# Fitting a nanobody to a small, mixed surface

A surface where small nonpolar side chains sit among charged ones poses an awkward problem: a binder must cover the greasy parts without stranding the charges away from water. Our example is a DUF3297 family protein from Brevundimonas, paired with a nanobody. Every structure and binding outcome here is a prediction, with no measured affinity behind it.

Target: MSDTLPDRLSVDPSSPFHDGELLARGIGIRFKGEEKTNVEEYCISEGWVRLALGNRVDRKGKPLTVKLQGPVEAFIKAD

Starting nanobody: EVQLVESGGGVVQPGGSLRLSCVASRISISITYMAWYRQTPGNQRDWLATIGSDDSTYYADSVKGRFTVSRDNAKNTVYLQMNSLRPEDTALYYCRDGFNAYWGQGTLVTVSS

Numbering runs sequentially along each chain, without an antibody scheme. Mutations always belong to the binder, and each design is built on the baseline, the best sequence so far.

## Design 1

Ser28Val + Phe99Val + Tyr102Trp is predicted to bind more weakly, with no reliable pose. In the baseline, CDR3's Phe99 lies against a broad target patch including Leu9, Val11, Leu23 and Val39. Valine would cover less of it, though the three mutations cannot be separated.

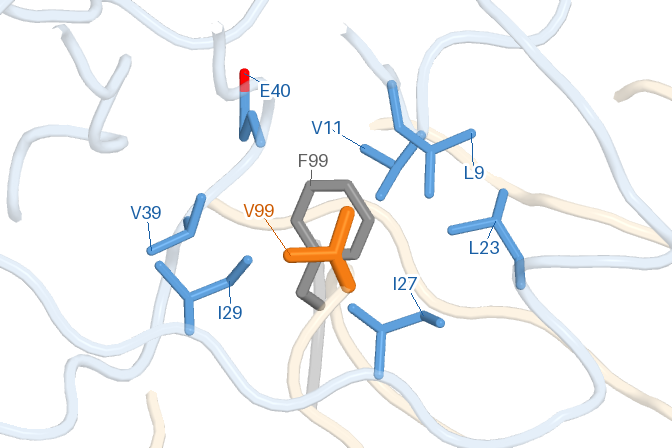
Phe99Val near target Val11, Leu23 and Val39, with the old side chain gray, the new one orange and the target blue. Here and below, any dashes link polar atoms that lie close in one sampled model; the description keeps to bonds found in a majority of the models.

## Design 2

Ile31Met + Tyr33Glu + Thr50Trp ranks lower, and its placement is uncertain. CDR1's Tyr33 normally rests on target Val11, Asp12 and Pro13, hydrogen-bonding to Asp12. Glutamate would put one acid beside another, a plausible contributor.

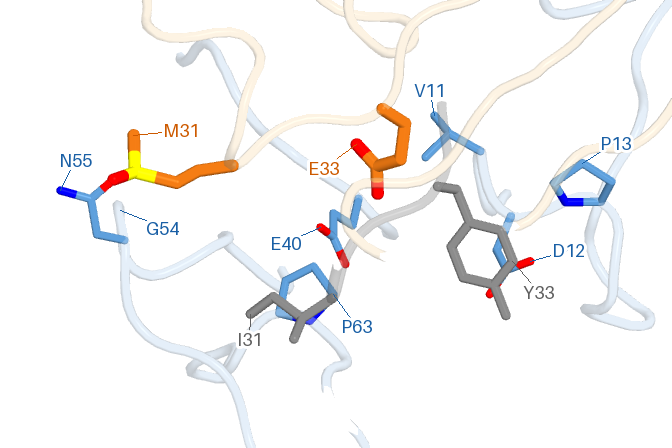
Tyr33Glu and Ile31Met with target Asp12, Pro13 and Asn55.

## Design 3

For Gly52Asp, predicted binding is weaker and no clear pose emerges. This CDR2 glycine has no stable target contact, so lost contacts cannot explain the result. The loop may need its flexibility or small size.

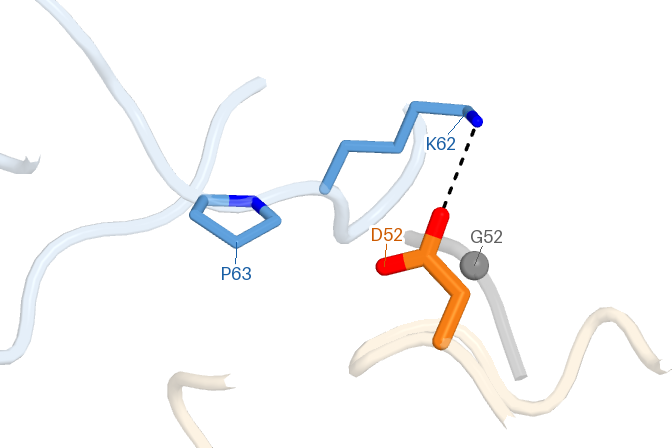
Gly52Asp beside target Lys62 and Pro63.

## Design 4

Tyr33Gly has a negative predicted effect, leaving the pose unresolved. It removes both the ring that covers target Val11 and Pro13 and the hydroxyl available to Asp12, suggesting that this side chain helps seat the binder.

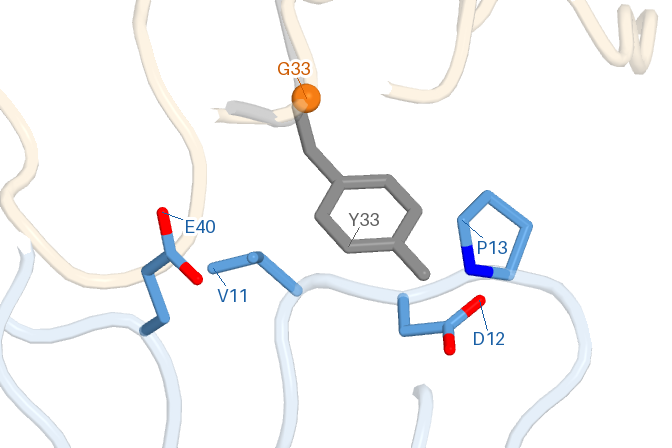
Tyr33Gly laid onto the baseline pose, near target Val11, Asp12 and Pro13.

## Design 5

Thr50Met ranks lower, without a dependable pose. CDR2's Thr50 sits against target Pro13, and a longer side chain with no hydroxyl may suit that spot poorly.

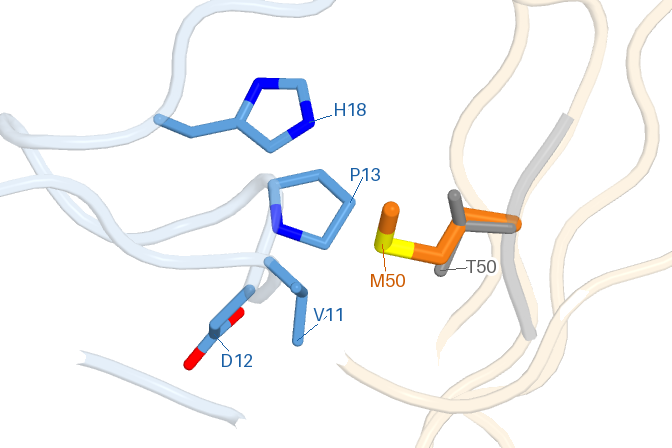
Thr50Met laid onto the baseline pose, near target Pro13 and His18.

## Design 6

With Gly52Tyr + Asn100His, predicted binding weakens and the arrangement is unclear. Binder Asn100 only grazes target Gly26 and Ile27 in the baseline. Replacing Gly52 again accompanies a drop, but either mutation could be responsible.

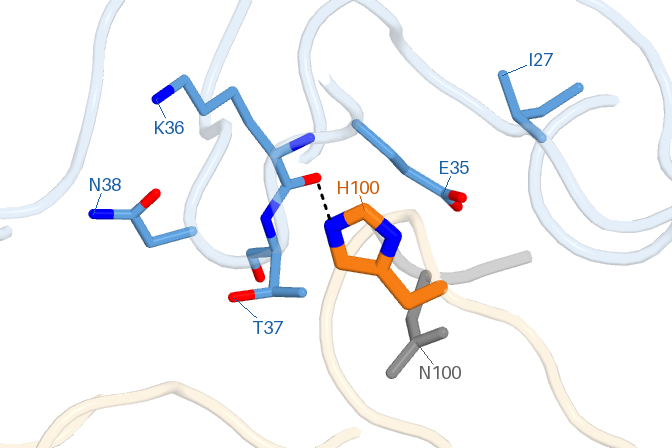
Asn100His near target Ile27, Thr37 and Asn38.

## Design 7

Ile31Met + Tyr58Trp ranks about level with the baseline and is not kept. Where Ile31 just brushes target Pro63, methionine reaches the target loop from Gly54 to Val57. Meanwhile, Trp58 keeps target Pro13 but loses Ser14, and binder Trp47 leaves target His18. The gains and losses may cancel.

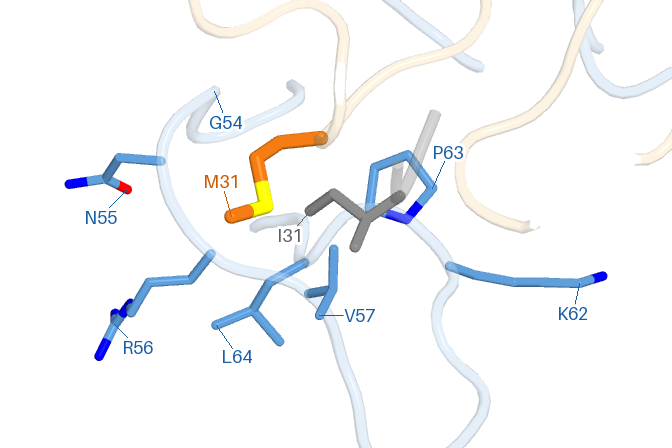
Ile31Met beside target Gly54, Asn55, Arg56 and Val57.

## Design 8

Ile27Arg leaves predicted binding essentially unchanged, so the baseline stays. Neither side chain makes lasting contact from this CDR1 position, which probably explains why a new charge matters so little.

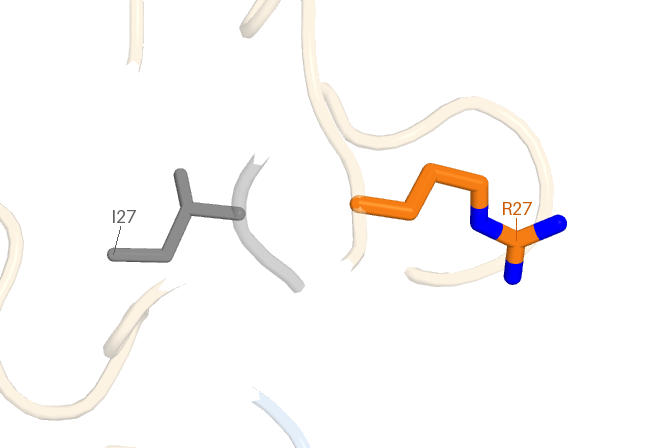
Ile27Arg with the old binder laid onto the new pose, and no target residue close enough to draw.

## Design 9

Arg26Ile + Ile27Phe + Asn100Arg is predicted to bind more weakly, and cannot be placed with confidence. In the baseline, binder positions 26 and 27 have no steady target contact and Asn100 makes very little, so the contacts offer no explanation.

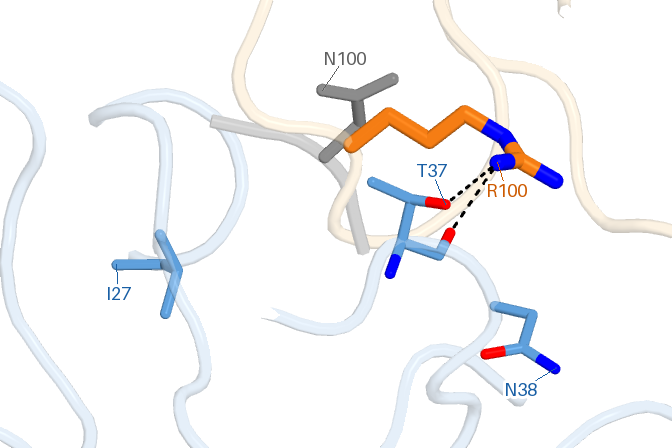
Asn100Arg near target Ile27, Thr37 and Asn38.

## Design 10

The predicted effect of Thr50Val + Asn100Tyr is negative, with an uncertain pose. Valine keeps threonine's shape beside target Pro13 but lacks its hydroxyl. That might matter, as might the added bulk at binder position 100.

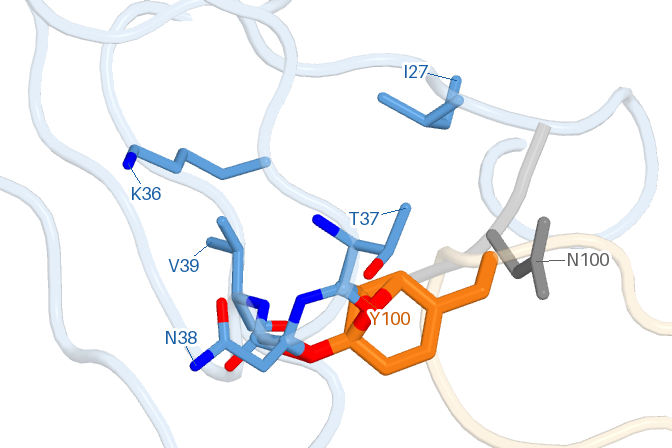
Asn100Tyr near target Thr37, Asn38 and Val39.

## Design 11

Tyr33Leu ranks lower and yields no trustworthy pose. Leucine offers nonpolar surface for target Val11 and Pro13, but no hydrogen bond to Asp12. Together with the glycine and glutamate variants, this suggests a need for tyrosine's flat ring, its hydroxyl, or both.

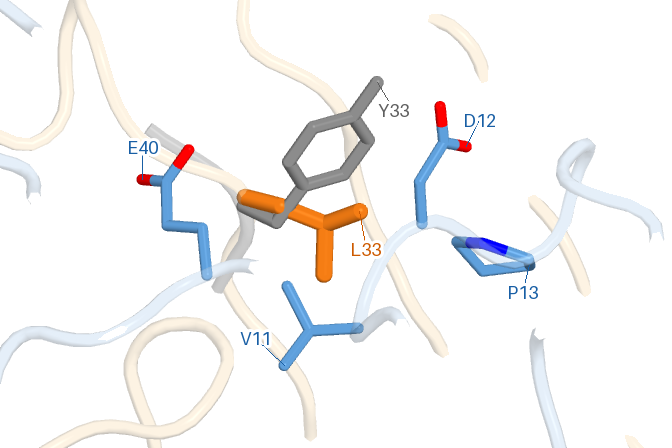
Tyr33Leu laid onto the baseline pose, near target Val11, Asp12 and Pro13.

## Design 12

Gly98Leu + Phe99Pro + Asn100Asp is predicted to bind more tightly and becomes the baseline. The pose shifts. Leu98 settles against target Val11, which glycine hardly reached. Pro99 trades the broad phenylalanine patch for target Asn38 and Val39, while Asp100 has no steady partner.

In the framework, Trp47 gains a backbone hydrogen bond to target Glu21, though binder Asp46 now sits near that same acid. Binder Arg45 loses its salt bridge to target Asp79. The benefit may come from the new seating as a whole, and no single mutation can take the credit.

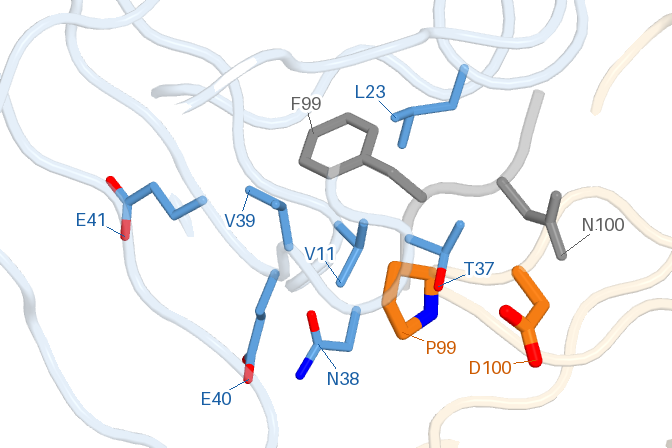
Phe99Pro and Asn100Asp near target Val11, Asn38 and Val39.

## Design 13

Predicted binding is much weaker for Thr50Gly + Tyr58Phe, and the pose is lost to uncertainty. Both original residues touch target Pro13, and Tyr58 also meets Ser14. The pair strips away a side chain and a second hydroxyl, plausibly undermining CDR2's hold on this loop.

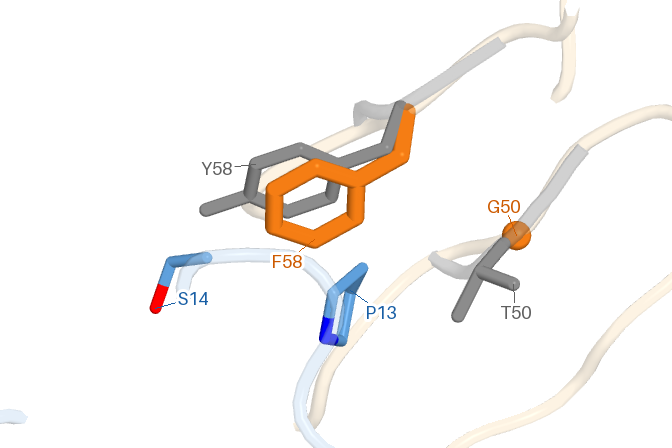
Tyr58Phe and Thr50Gly laid onto the baseline pose, beside target Pro13 and Ser14.

## Design 14

Tyr58His ranks higher and is carried forward. The smaller ring keeps target Pro13 and exchanges Ser14 for His18. Binder Thr50 gains a hydrogen bond to His18, and framework Tyr37 gains one to the backbone of target Gly20, although binder Gln44 loses target Arg25. A compact, polar ring may let these neighbors settle into place.

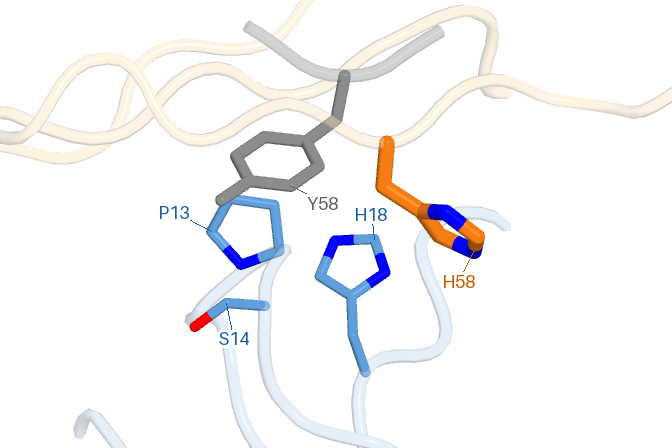
Tyr58His with target Pro13, Ser14 and His18.

## Design 15

Thr32Asn + Ser56Gly + Pro99Phe makes little difference to predicted binding and is set aside. Phe99 retains target Asn38 and Val39 and adds Glu40, Ala52 and Pro63. Binder positions 32 and 56 give up some glancing contacts. Those mutations may offset the larger ring, but this design cannot establish that.

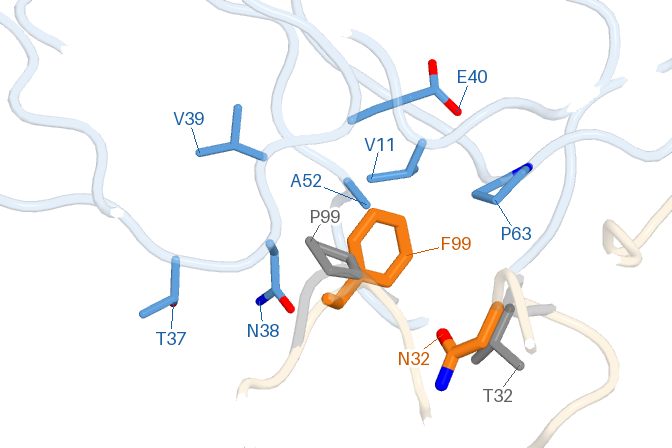
Pro99Phe and Thr32Asn near target Val39, Glu40, Ala52 and Pro63.

## Design 16

With Pro99Phe + Ala101Ser, predicted binding is stronger, giving a new baseline. Phenylalanine extends proline's footprint to target Val11, Glu40 and Ala52, and binder Tyr33 gains a hydrogen bond to Glu40. Ser101 lightly touches target Lys77, where alanine had no steady contact. Broader coverage by the ring is an appealing explanation, though serine may contribute.

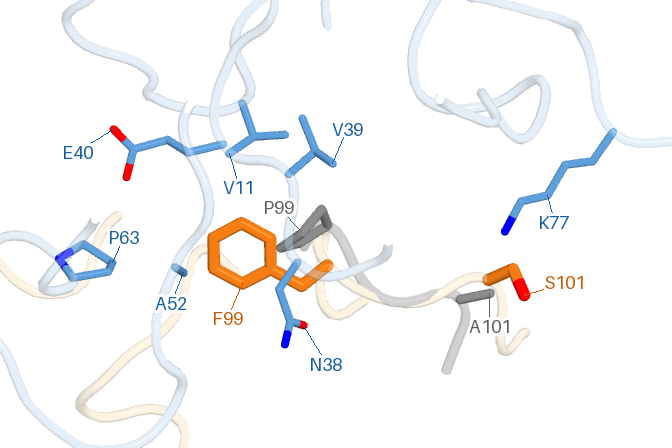
Pro99Phe and Ala101Ser with target Val11, Val39, Glu40 and Lys77.

## Design 17

Phe99His is predicted to bind more weakly. Histidine keeps target Glu40 and Ala52 and picks up Pro63, but loses Val11, Asn38 and Val39. In this pose, the two valines seem better served by a larger, nonpolar ring.

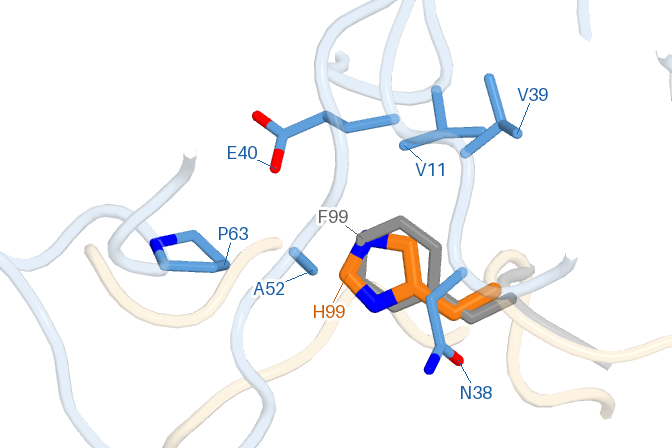
Phe99His among target Val11, Val39, Glu40 and Pro63.

## Design 18

Ile31Asp + Asp54Gly ranks far lower. In the baseline, binder Ile31 lies along target Gly54 through Val57, but aspartate reaches only Gly54 and Asn55. Binder Asp54 forms a salt bridge with target Lys62 and a backbone hydrogen bond with Gly61, and glycine keeps neither. Binder Ser53 also loses its bond to Gly61. New contacts between binder Arg96 and target Ala24 apparently cannot compensate, although each mutation's share of the loss is unknown.

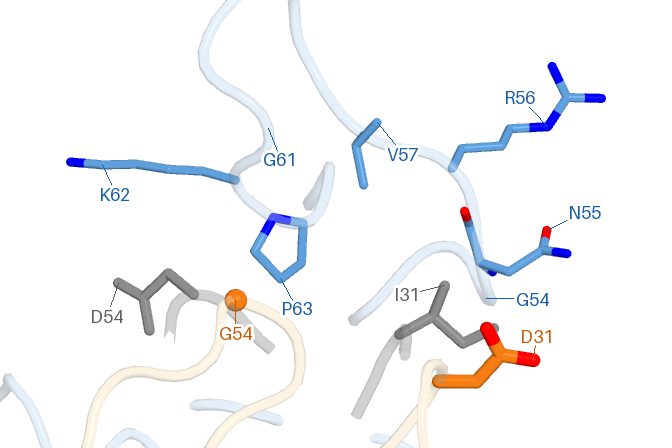
Ile31Asp and Asp54Gly near target Asn55, Val57, Gly61 and Lys62.

## What this target wants

Design 16 is the best overall, carrying Tyr58His + Gly98Leu + Asn100Asp + Ala101Ser, with position 99 back at phenylalanine. It ranks far above the start, and its predicted interface is moderately confident.

Final nanobody: EVQLVESGGGVVQPGGSLRLSCVASRISISITYMAWYRQTPGNQRDWLATIGSDDSTHYADSVKGRFTVSRDNAKNTVYLQMNSLRPEDTALYYCRDLFDSYWGQGTLVTVSS

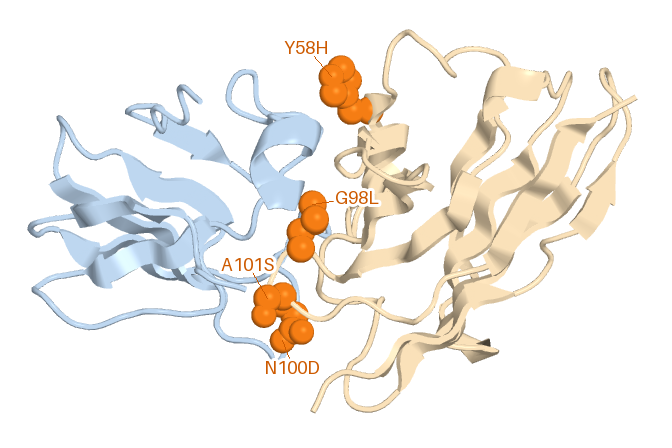
The final complex, with the target pale blue, the binder pale orange and side chains that differ from the start as orange spheres.

The predictions favor nonpolar cover for target Val11 and Val39, supplied by binder Leu98 and Phe99, with polar partners around it. Binder Tyr33 does both jobs, covering target Val11 and Pro13 while hydrogen-bonding to Glu40. Beside target Pro13, the favored binder residues are compact and polar: His58, and Thr50, which bonds to target His18.

On the target's loop from Gly54 to Pro63, the model favors a nonpolar side chain at binder position 31 and an acid at 54 facing Lys62, though the evidence comes from combined mutations. Framework Tyr37, Trp47 and Trp103 meet the target helix around Gly20 to Ala24, but their roles remain untested.

The predictions argue against replacing binder Tyr33, Thr50 or Gly52, putting histidine at 99, or giving up Ile31 and Asp54 together. They also favor judging each side chain in its current pose, since Phe99 covers a different patch of the target once the binder shifts.